# Side chains at the interface of a minibinder and a Nocardia ESAT-6-like protein

The target is an ESAT-6-like protein from Nocardia, possibly one domain of it: MTDSYRVDLDELDDVSAQLKGFVQFLTESIANIQQRTSALQSQWSGESASAANDAFTKWLAGAQDVADGIETMRTAALSAKDRYNAAVATNLQMLGRTTGNPS

The starting design is an 85-residue minibinder: SPQEEFLKRIEEAIAAVAKTITQVKDNMEATKKAPAANGSGGEDGKDAKEVLSELATALERLKVTLPILQKLEARQKRVVAAENS

The predicted pose of the binder on its target:
């Protein structure tokens, strides 16, 4: 039980760290691409520029939705970990300190 | 249940990533056809290439993130199934 608990928490920590890095990457990419696309818009006076702007706008909205959704999921995973750690600490107090694990 | 709610959020994230992969591919195609390709290879061509490079990097990061979410989904499905047994 304790070993299964530690493996689950390690996996959640690893996934949380990877998702945090990914959200940071998307947020920076959105800003960078938005800046460069604004520079291109001053040069995009042709007839097909509207289609490219529309595709870019849709991507920005989608990328922002991904970043927000993953951050919400990451926060929920961390909250679940915290609730589990609190429950484990309570159970150890009720059972006494016989496990020998450092807390 | 909290476990079912967490699974739902994972599935929503997977759907959003898959949708955004499609949108990035579409944006790359539209950017390749944009007036910057018609204008010249000067400063405008450099900015378009940089946008395409950022989009390609975003696509690769999305492709890598998708299997990470799918593994988490599989784990959470087992947790929910055990809870309902």
């Amino acid at each position: 039980m304790t070993d299964s608990y530690r493996v689950d928490l390690d996996e959640l920590d690893d996934v949380s760290a990877q998702l945090k890095g990914f959200v940071q990457f998307l947020t920076e990419s959105i800003a960078n691409i938005q800046q460069r696309t604004s520079a291109l818009q001053s040069q995009w006076s042709g007839e097909s520029a509207s289609a490219a702007n529309d595709a870019f706008t849709k991507w920005l909205a989608g990328a922002q939705d991904v970043a927000d959704g993953i951050e919400t999921m990451r926060t929920a995973a961390l909250s679940a970990k915290d609730r589990y750690n609190a429950a484990v600490a309570t159970n150890l107090q009720m059972l006494g300190r016989t496990t020998g694990n450092p807390s | 249940s909290p476990q079912e709610e967490f699974l739902k959020r994972i599935e929503e994230a997977i759907a959003a990533v898959a949708k955004t992969i499609t949108q990035v591919k579409d944006n790359m195609e539209a950017t390749k056809k944009a007036p910057a390709a018609n204008g010249s290879g000067g400063e405008d061509g450099k900015d378009a290439k940089e946008v395409l490079s950022e989009l390609a990097t975003a696509l690769e990061r999305l492709k890598v993130t998708l299997p990470i979410l799918q593994k988490l989904e599989a784990r959470q499905k087992r947790v929910v199934a055990a809870e309902n047994s």

The site runs along two helical stretches of the target. One carries F22, F25, R36 and L40, the other W59, V66 and M73, and the loop between them holds W44. The binder lays two helices against this surface.

Nothing here comes from an assay: the structures and all effects on binding are a model's predictions. Each variant edits the binder and is compared with the parent sequence, the best design so far.

## Around the target's loop

Binder A34 rests on target W44, and binder D44 on target Q43. What happens with A34S and D44Q together?

Prediction: The modelled interaction gets weaker. The binder cannot be placed reliably, so there are no contacts to show which edit is responsible.

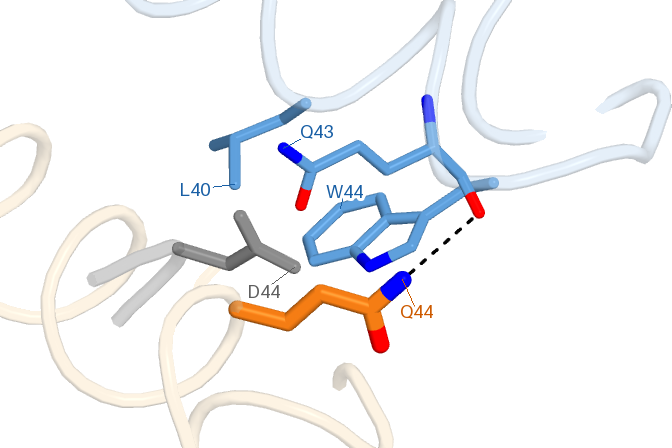
D44Q beside target L40, Q43 and W44, with the old side chain gray, the new one orange and target residues blue. These views use one predicted model apiece and draw its polar contacts as dashes; some don't hold up in repeat predictions, and the text doesn't count them.

Binder A30 meets target A52, one methyl group facing another. What does the larger side chain of A30L do?

Prediction: The effect is negative, and the binder's position becomes uncertain. Leucine may need more room than this spot offers.

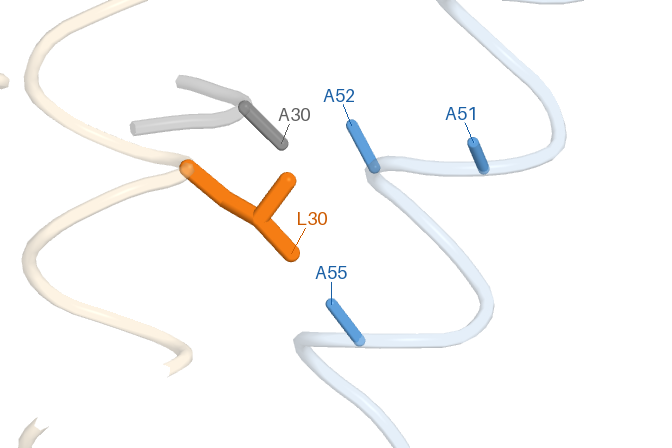
A30L near target A51, A52 and A55.

## Along target M73 and W59

Binder I10 lies against target M73. How does I10V, which removes one carbon, fare?

Prediction: The modelled interaction weakens. Valine still reaches target M73, while binder T20 stops packing against target G62. The shorter side chain probably fills this hydrophobic space less completely.

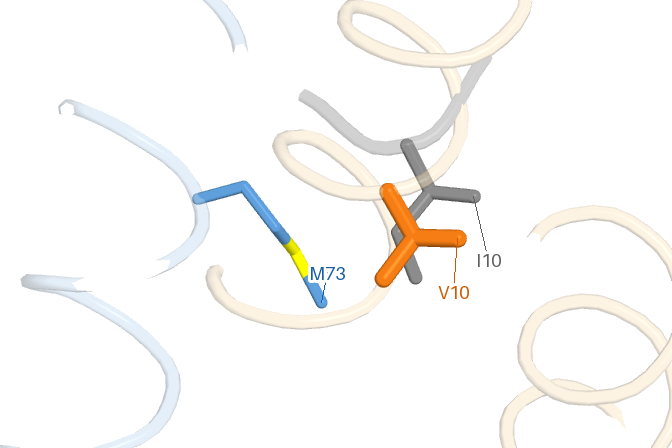
I10V against target M73.

Binder Q23 sits against the ring of target W59. What follows when Q23L exchanges its amide for hydrocarbon?

Prediction: The modelled interaction gets much stronger, and Q23L enters the parent sequence. Leucine touches both K58 and W59 of the target, although binder R75 leaves target L12. A nonpolar side chain likely suits the surface formed by the indole ring and lysine's carbon chain, and it costs less than an amide to remove from water.

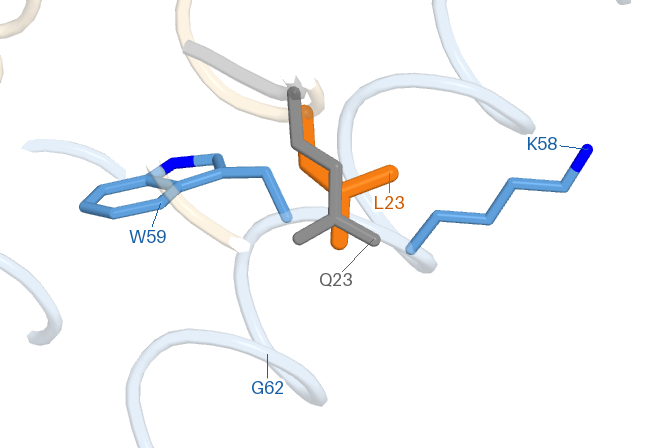
Q23L beside target K58, W59 and G62.

Binder N27 contacts target A55 and F56, while binder A58 only grazes target F25, S29 and W59. What comes of enlarging both with N27Q and A58V?

Prediction: The effect is positive, and both edits are carried forward. Binder Q27 keeps its neighbours, adds target W59 and hydrogen-bonds to the backbone of target F56. Binder V58 settles on target F25, while binder P35 loses target W44. Longer reach and fuller packing may both help, but their shares cannot be separated.

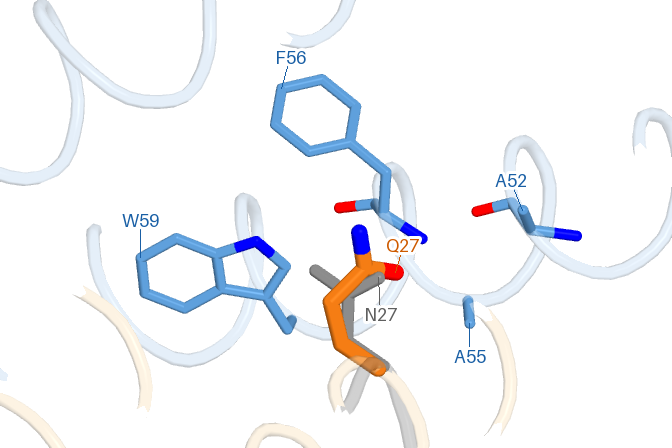
N27Q among target A52, A55, F56 and W59.

Binder R9 lies across target T72, M73 and A76, and binder I68 brushes target V15 and Q18. How do R9W and I68Q change things?

Prediction: The modelled interaction becomes far weaker. Binder Q68 gains a hydrogen bond to target Q18, but binder W9 misses target A76. Binder Q3 and A34 also lose target A80 and W44, respectively. A rigid ring may follow this surface less well than flexible arginine, though either edit could be at fault.

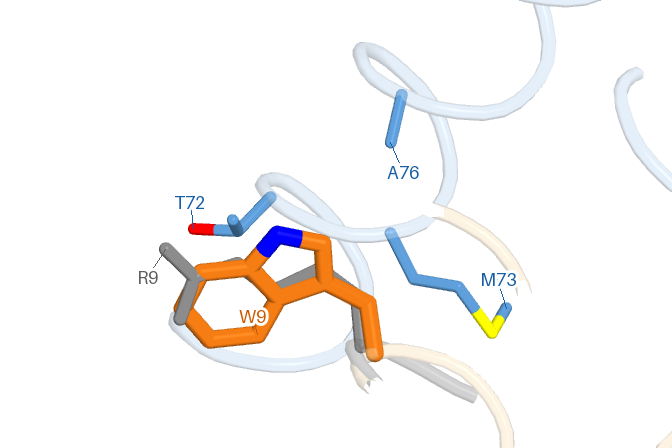
R9W near target T72, M73 and A76.

What if binder R9, on those same three target residues, keeps its charge through R9K?

Prediction: The effect is strongly negative. Lysine retains target T72 and M73 but not A76. Binder Q3 and A30 lose packing, and binder Q27 loses its hydrogen bond. Positive charge alone seems insufficient, and arginine's length and flat tip may be what fits here.

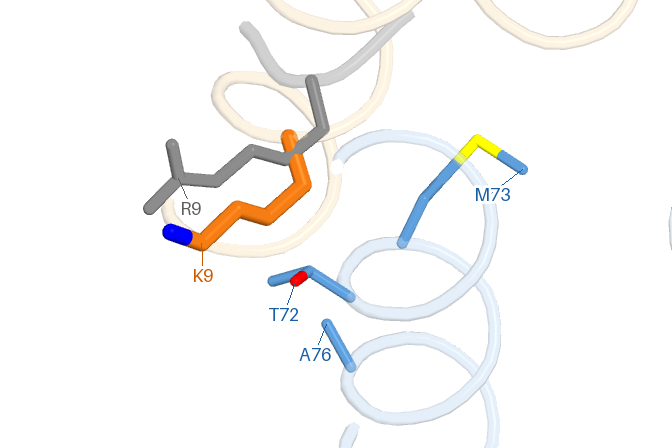
R9K near target T72, M73 and A76.

## Target F25, V66 and R83

Binder A34 touches target W44, and binder V58 touches target F25. Where do A34S and V58L lead?

Prediction: They give a weaker modelled interaction. Serine stays on target W44, leucine trades target F25 for W59, and binder P35 loses target S48. Leaving the phenylalanine may be costly, but A34S has now appeared in two losing pairs and could also contribute.

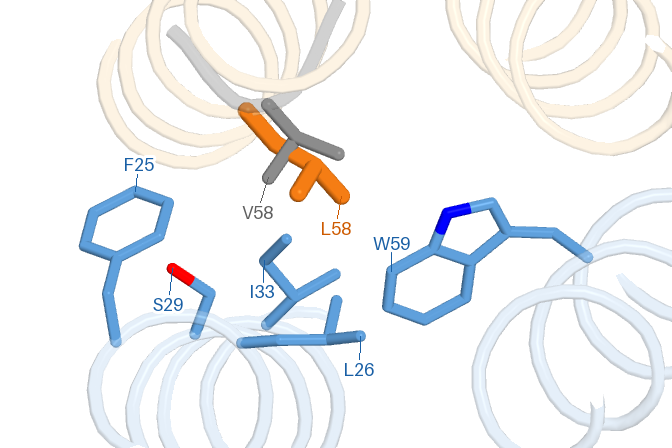
V58L among target F25, L26, S29, I33 and W59.

Binder V17 meets target V66, whereas binder A82 has no lasting partner. Does the added bulk of V17I and A82W matter?

Prediction: The modelled interaction is about the same, so the parent sequence stands. Isoleucine keeps target V66, and tryptophan finds no consistent contact, so the extra bulk seems to bury little new surface. Elsewhere, binder E54 gains a salt bridge to target R36, and binder D44 leaves target Q43.

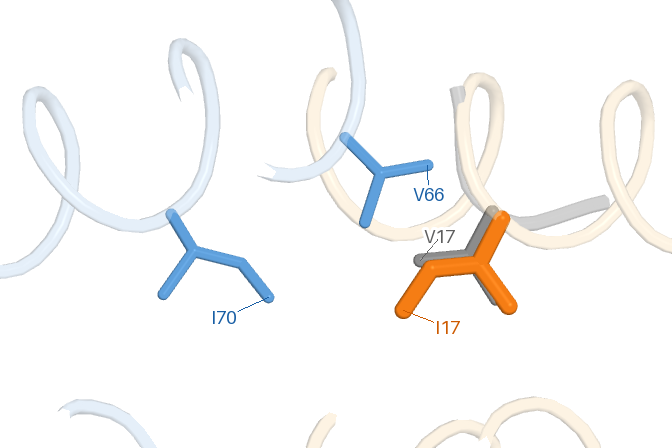
V17I beside target V66 and I70.

Binder P2, at the start of the first helix, contacts target S79 and R83, and binder I10 contacts target M73. What results from P2L with I10V?

Prediction: A large negative effect follows. Both new residues keep the old partners, so the contacts do not explain it. I10V was unfavourable alone in an earlier parent sequence and may account for part of the loss.

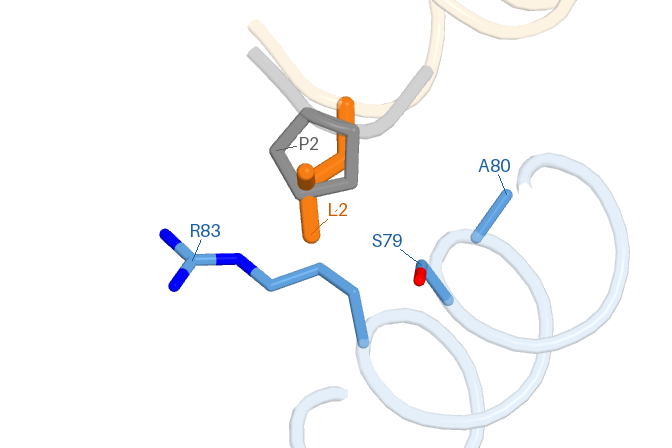
P2L near target S79, A80 and R83.

## Target R36 and L40

Binder D47 forms a salt bridge with target R36 and leans on target L40, while binder T22 makes no regular contact. What do T22G and D47I do?

Prediction: Little changes, and neither edit is kept. Isoleucine lies against target R36 and L40 without the charge pair, while binder A48 and E50 lose packing on those residues.

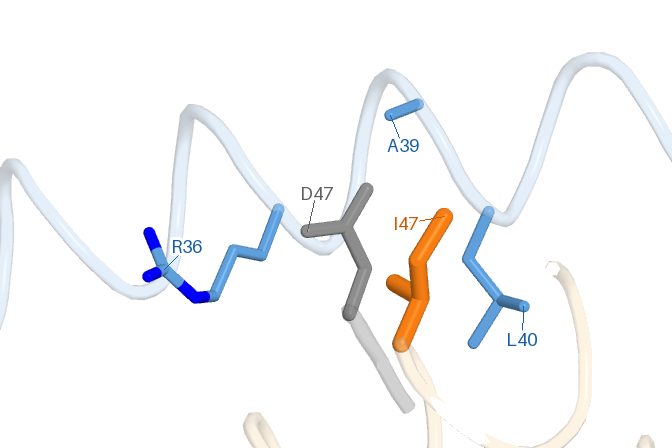
D47I, made alongside T22G, near target R36, A39 and L40.

And if D47I replaces that salt-bridging aspartate with no other edit?

Prediction: The effect is again roughly neutral, and the parent sequence stays. Isoleucine makes the same contacts, and target L40 exchanges binder A48 for binder D44. Nonpolar packing may compensate for the salt bridge, especially as binder E50 can also pair with target R36.

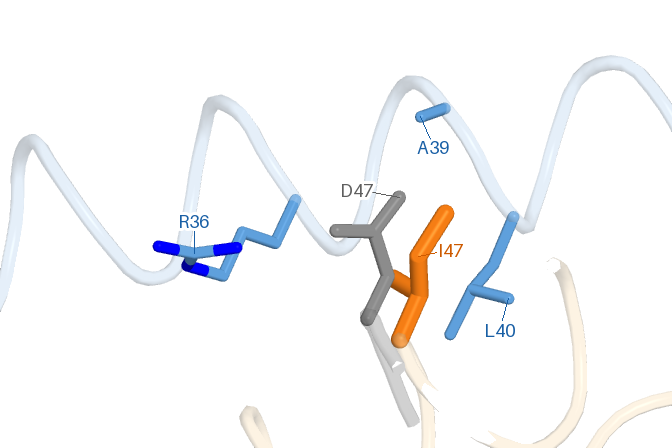
D47I alone near target R36, A39 and L40.

## The hydrophobic face and its rim

On the second helix, binder V58 and L62 cover target F25 and F22, respectively. How does the interface respond to V58I and L62R?

Prediction: The modelled interaction weakens sharply. Isoleucine spreads over target F25, L26 and S29, but arginine hardly reaches target F22, and several other contacts rearrange. A charge in this hydrophobic patch is a plausible cause, although L62R is not tested alone.

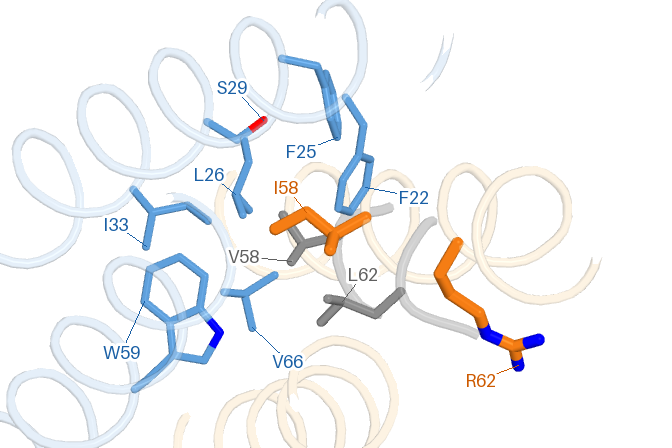
V58I and L62R with target residues including F22, F25, L26 and S29.

Binder F6 nestles among target L12, M73, A76, A77 and A80, and binder R9 spans target T72, M73 and A76. What about leucine at both, F6L and R9L?

Prediction: The effect is negative and large. Binder L6 keeps only target A76 and A77, binder L9 loses target A76, and binder Q3 lets go of target A80. Leucine probably lacks both the ring's breadth and arginine's reach.

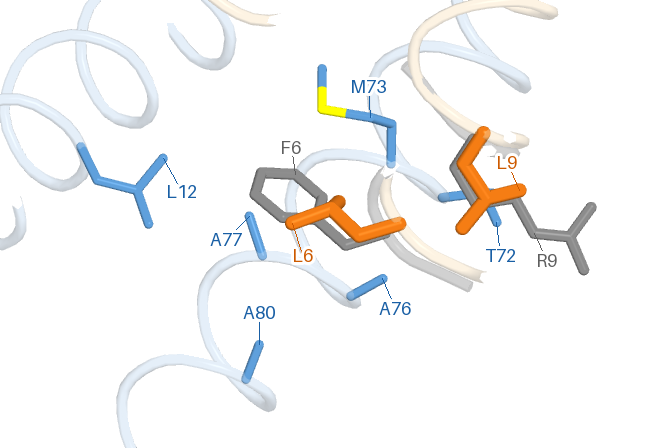
F6L and R9L among target L12, T72, M73, A76, A77 and A80.

Binder D44 rests on target Q43. What happens when D44T removes its charge?

Prediction: The modelled interaction holds about level, and the edit is not kept. Threonine only skims target L40 and Q43, binder E54 pairs with target R36, and binder P35 leaves target S48. The aspartate's charge appears to contribute little.

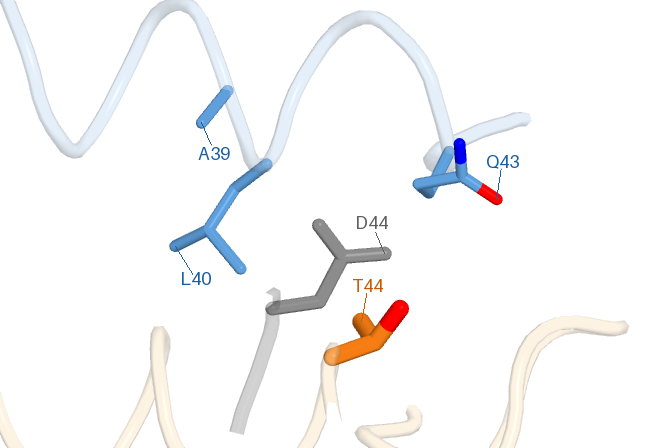
D44T beside target A39, L40 and Q43.

Binder F6 fills its pocket beside target M73, while binder Q27 touches target A55, F56 and W59 and makes a backbone hydrogen bond. How do F6I and Q27W fare?

Prediction: The result is a much weaker modelled interaction. Tryptophan adds target I33 and T37 but gives up the hydrogen bond. Isoleucine holds only target A76 and A77, and binder P2 and Q3 lose contacts nearby. An underfilled pocket, the missing bond or both could be responsible.

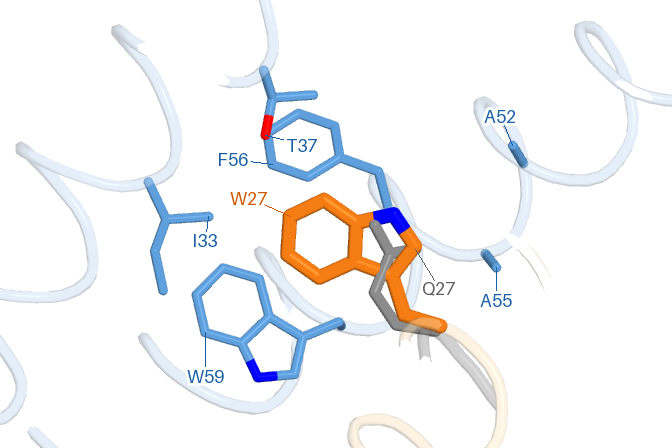
Q27W among target I33, T37, A52, A55, F56 and W59.

## Target W59, W44 and the edges of the site

Binder V24 lies on target W59, and binder P35 on target S48. What do V24T and P35A bring?

Prediction: The modelled interaction gets stronger, and both edits join the parent sequence. Threonine, similar to valine in shape, keeps the packing and adds a hydrogen bond to target W59. Binder A35 and N38 now touch target W44, binder N38 bonds to the backbone of target S45, and binder A34 reaches target S48. Removing proline may let the helix end settle against the loop, but neither edit can be credited alone.

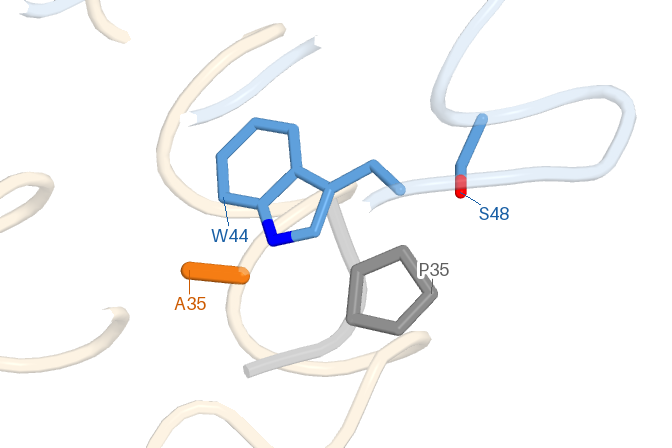
P35A beside target W44 and S48.

Binder P2 now touches target A80 and R83, and binder D44 still touches target Q43. What is the effect of P2A with D44L?

Prediction: There is no appreciable change, and neither edit is kept. Both replacements retain the same partners, suggesting that these edge contacts depend little on proline's ring or aspartate's charge.

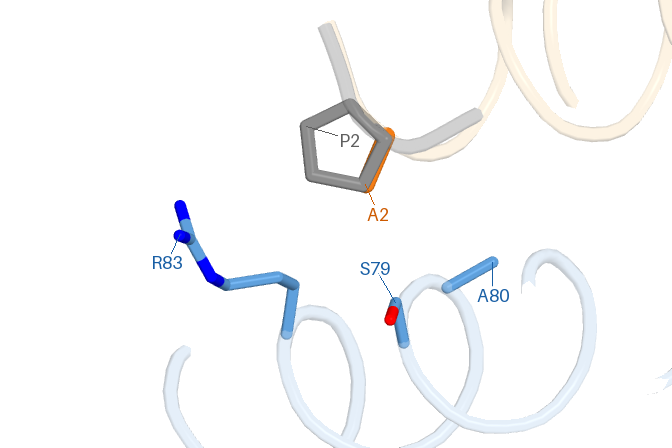
P2A near target S79, A80 and R83.

## The whole interface

The best design carries Q23L, V24T, N27Q, P35A and A58V, and its modelled interaction is far stronger than that of the start: SPQEEFLKRIEEAIAAVAKTITLTKDQMEATKKAAAANGSGGEDGKDAKEVLSELATVLERLKVTLPILQKLEARQKRVVAAENS

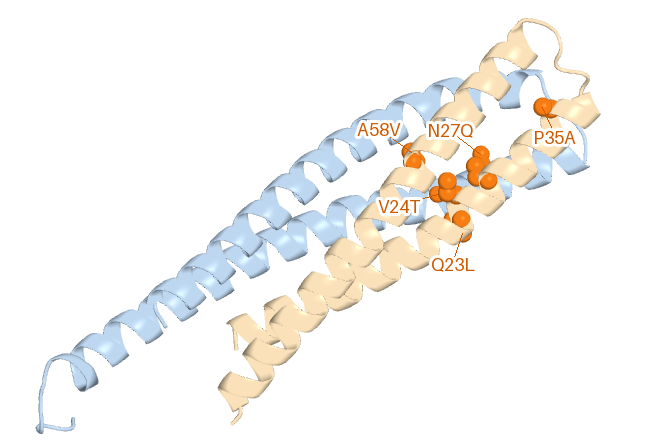
The final complex, with the target pale blue, the binder pale orange and side chains that differ from the start as orange spheres.

What does this target want from a binder? Around target W59, the predictions favor a nonpolar leucine at binder position 23, the clearest single gain. They also favor binder T24 and Q27, which combine packing with hydrogen bonds, along with binder A35 at target W44 and binder V58 at target F25. The evidence for those four comes from paired edits.

Around target M73, the predictions favor arginine at binder position 9, isoleucine at 10 and, on paired evidence, an aromatic phenylalanine at 6. Binder position 47 accepts aspartate or isoleucine, and 44 accepts aspartate, threonine or leucine.

The edits to avoid, by these predictions, are enlarging binder A30 to leucine, shortening binder I10, treating lysine as a substitute for binder R9 and, probably, putting a charge where binder L62 meets target F22.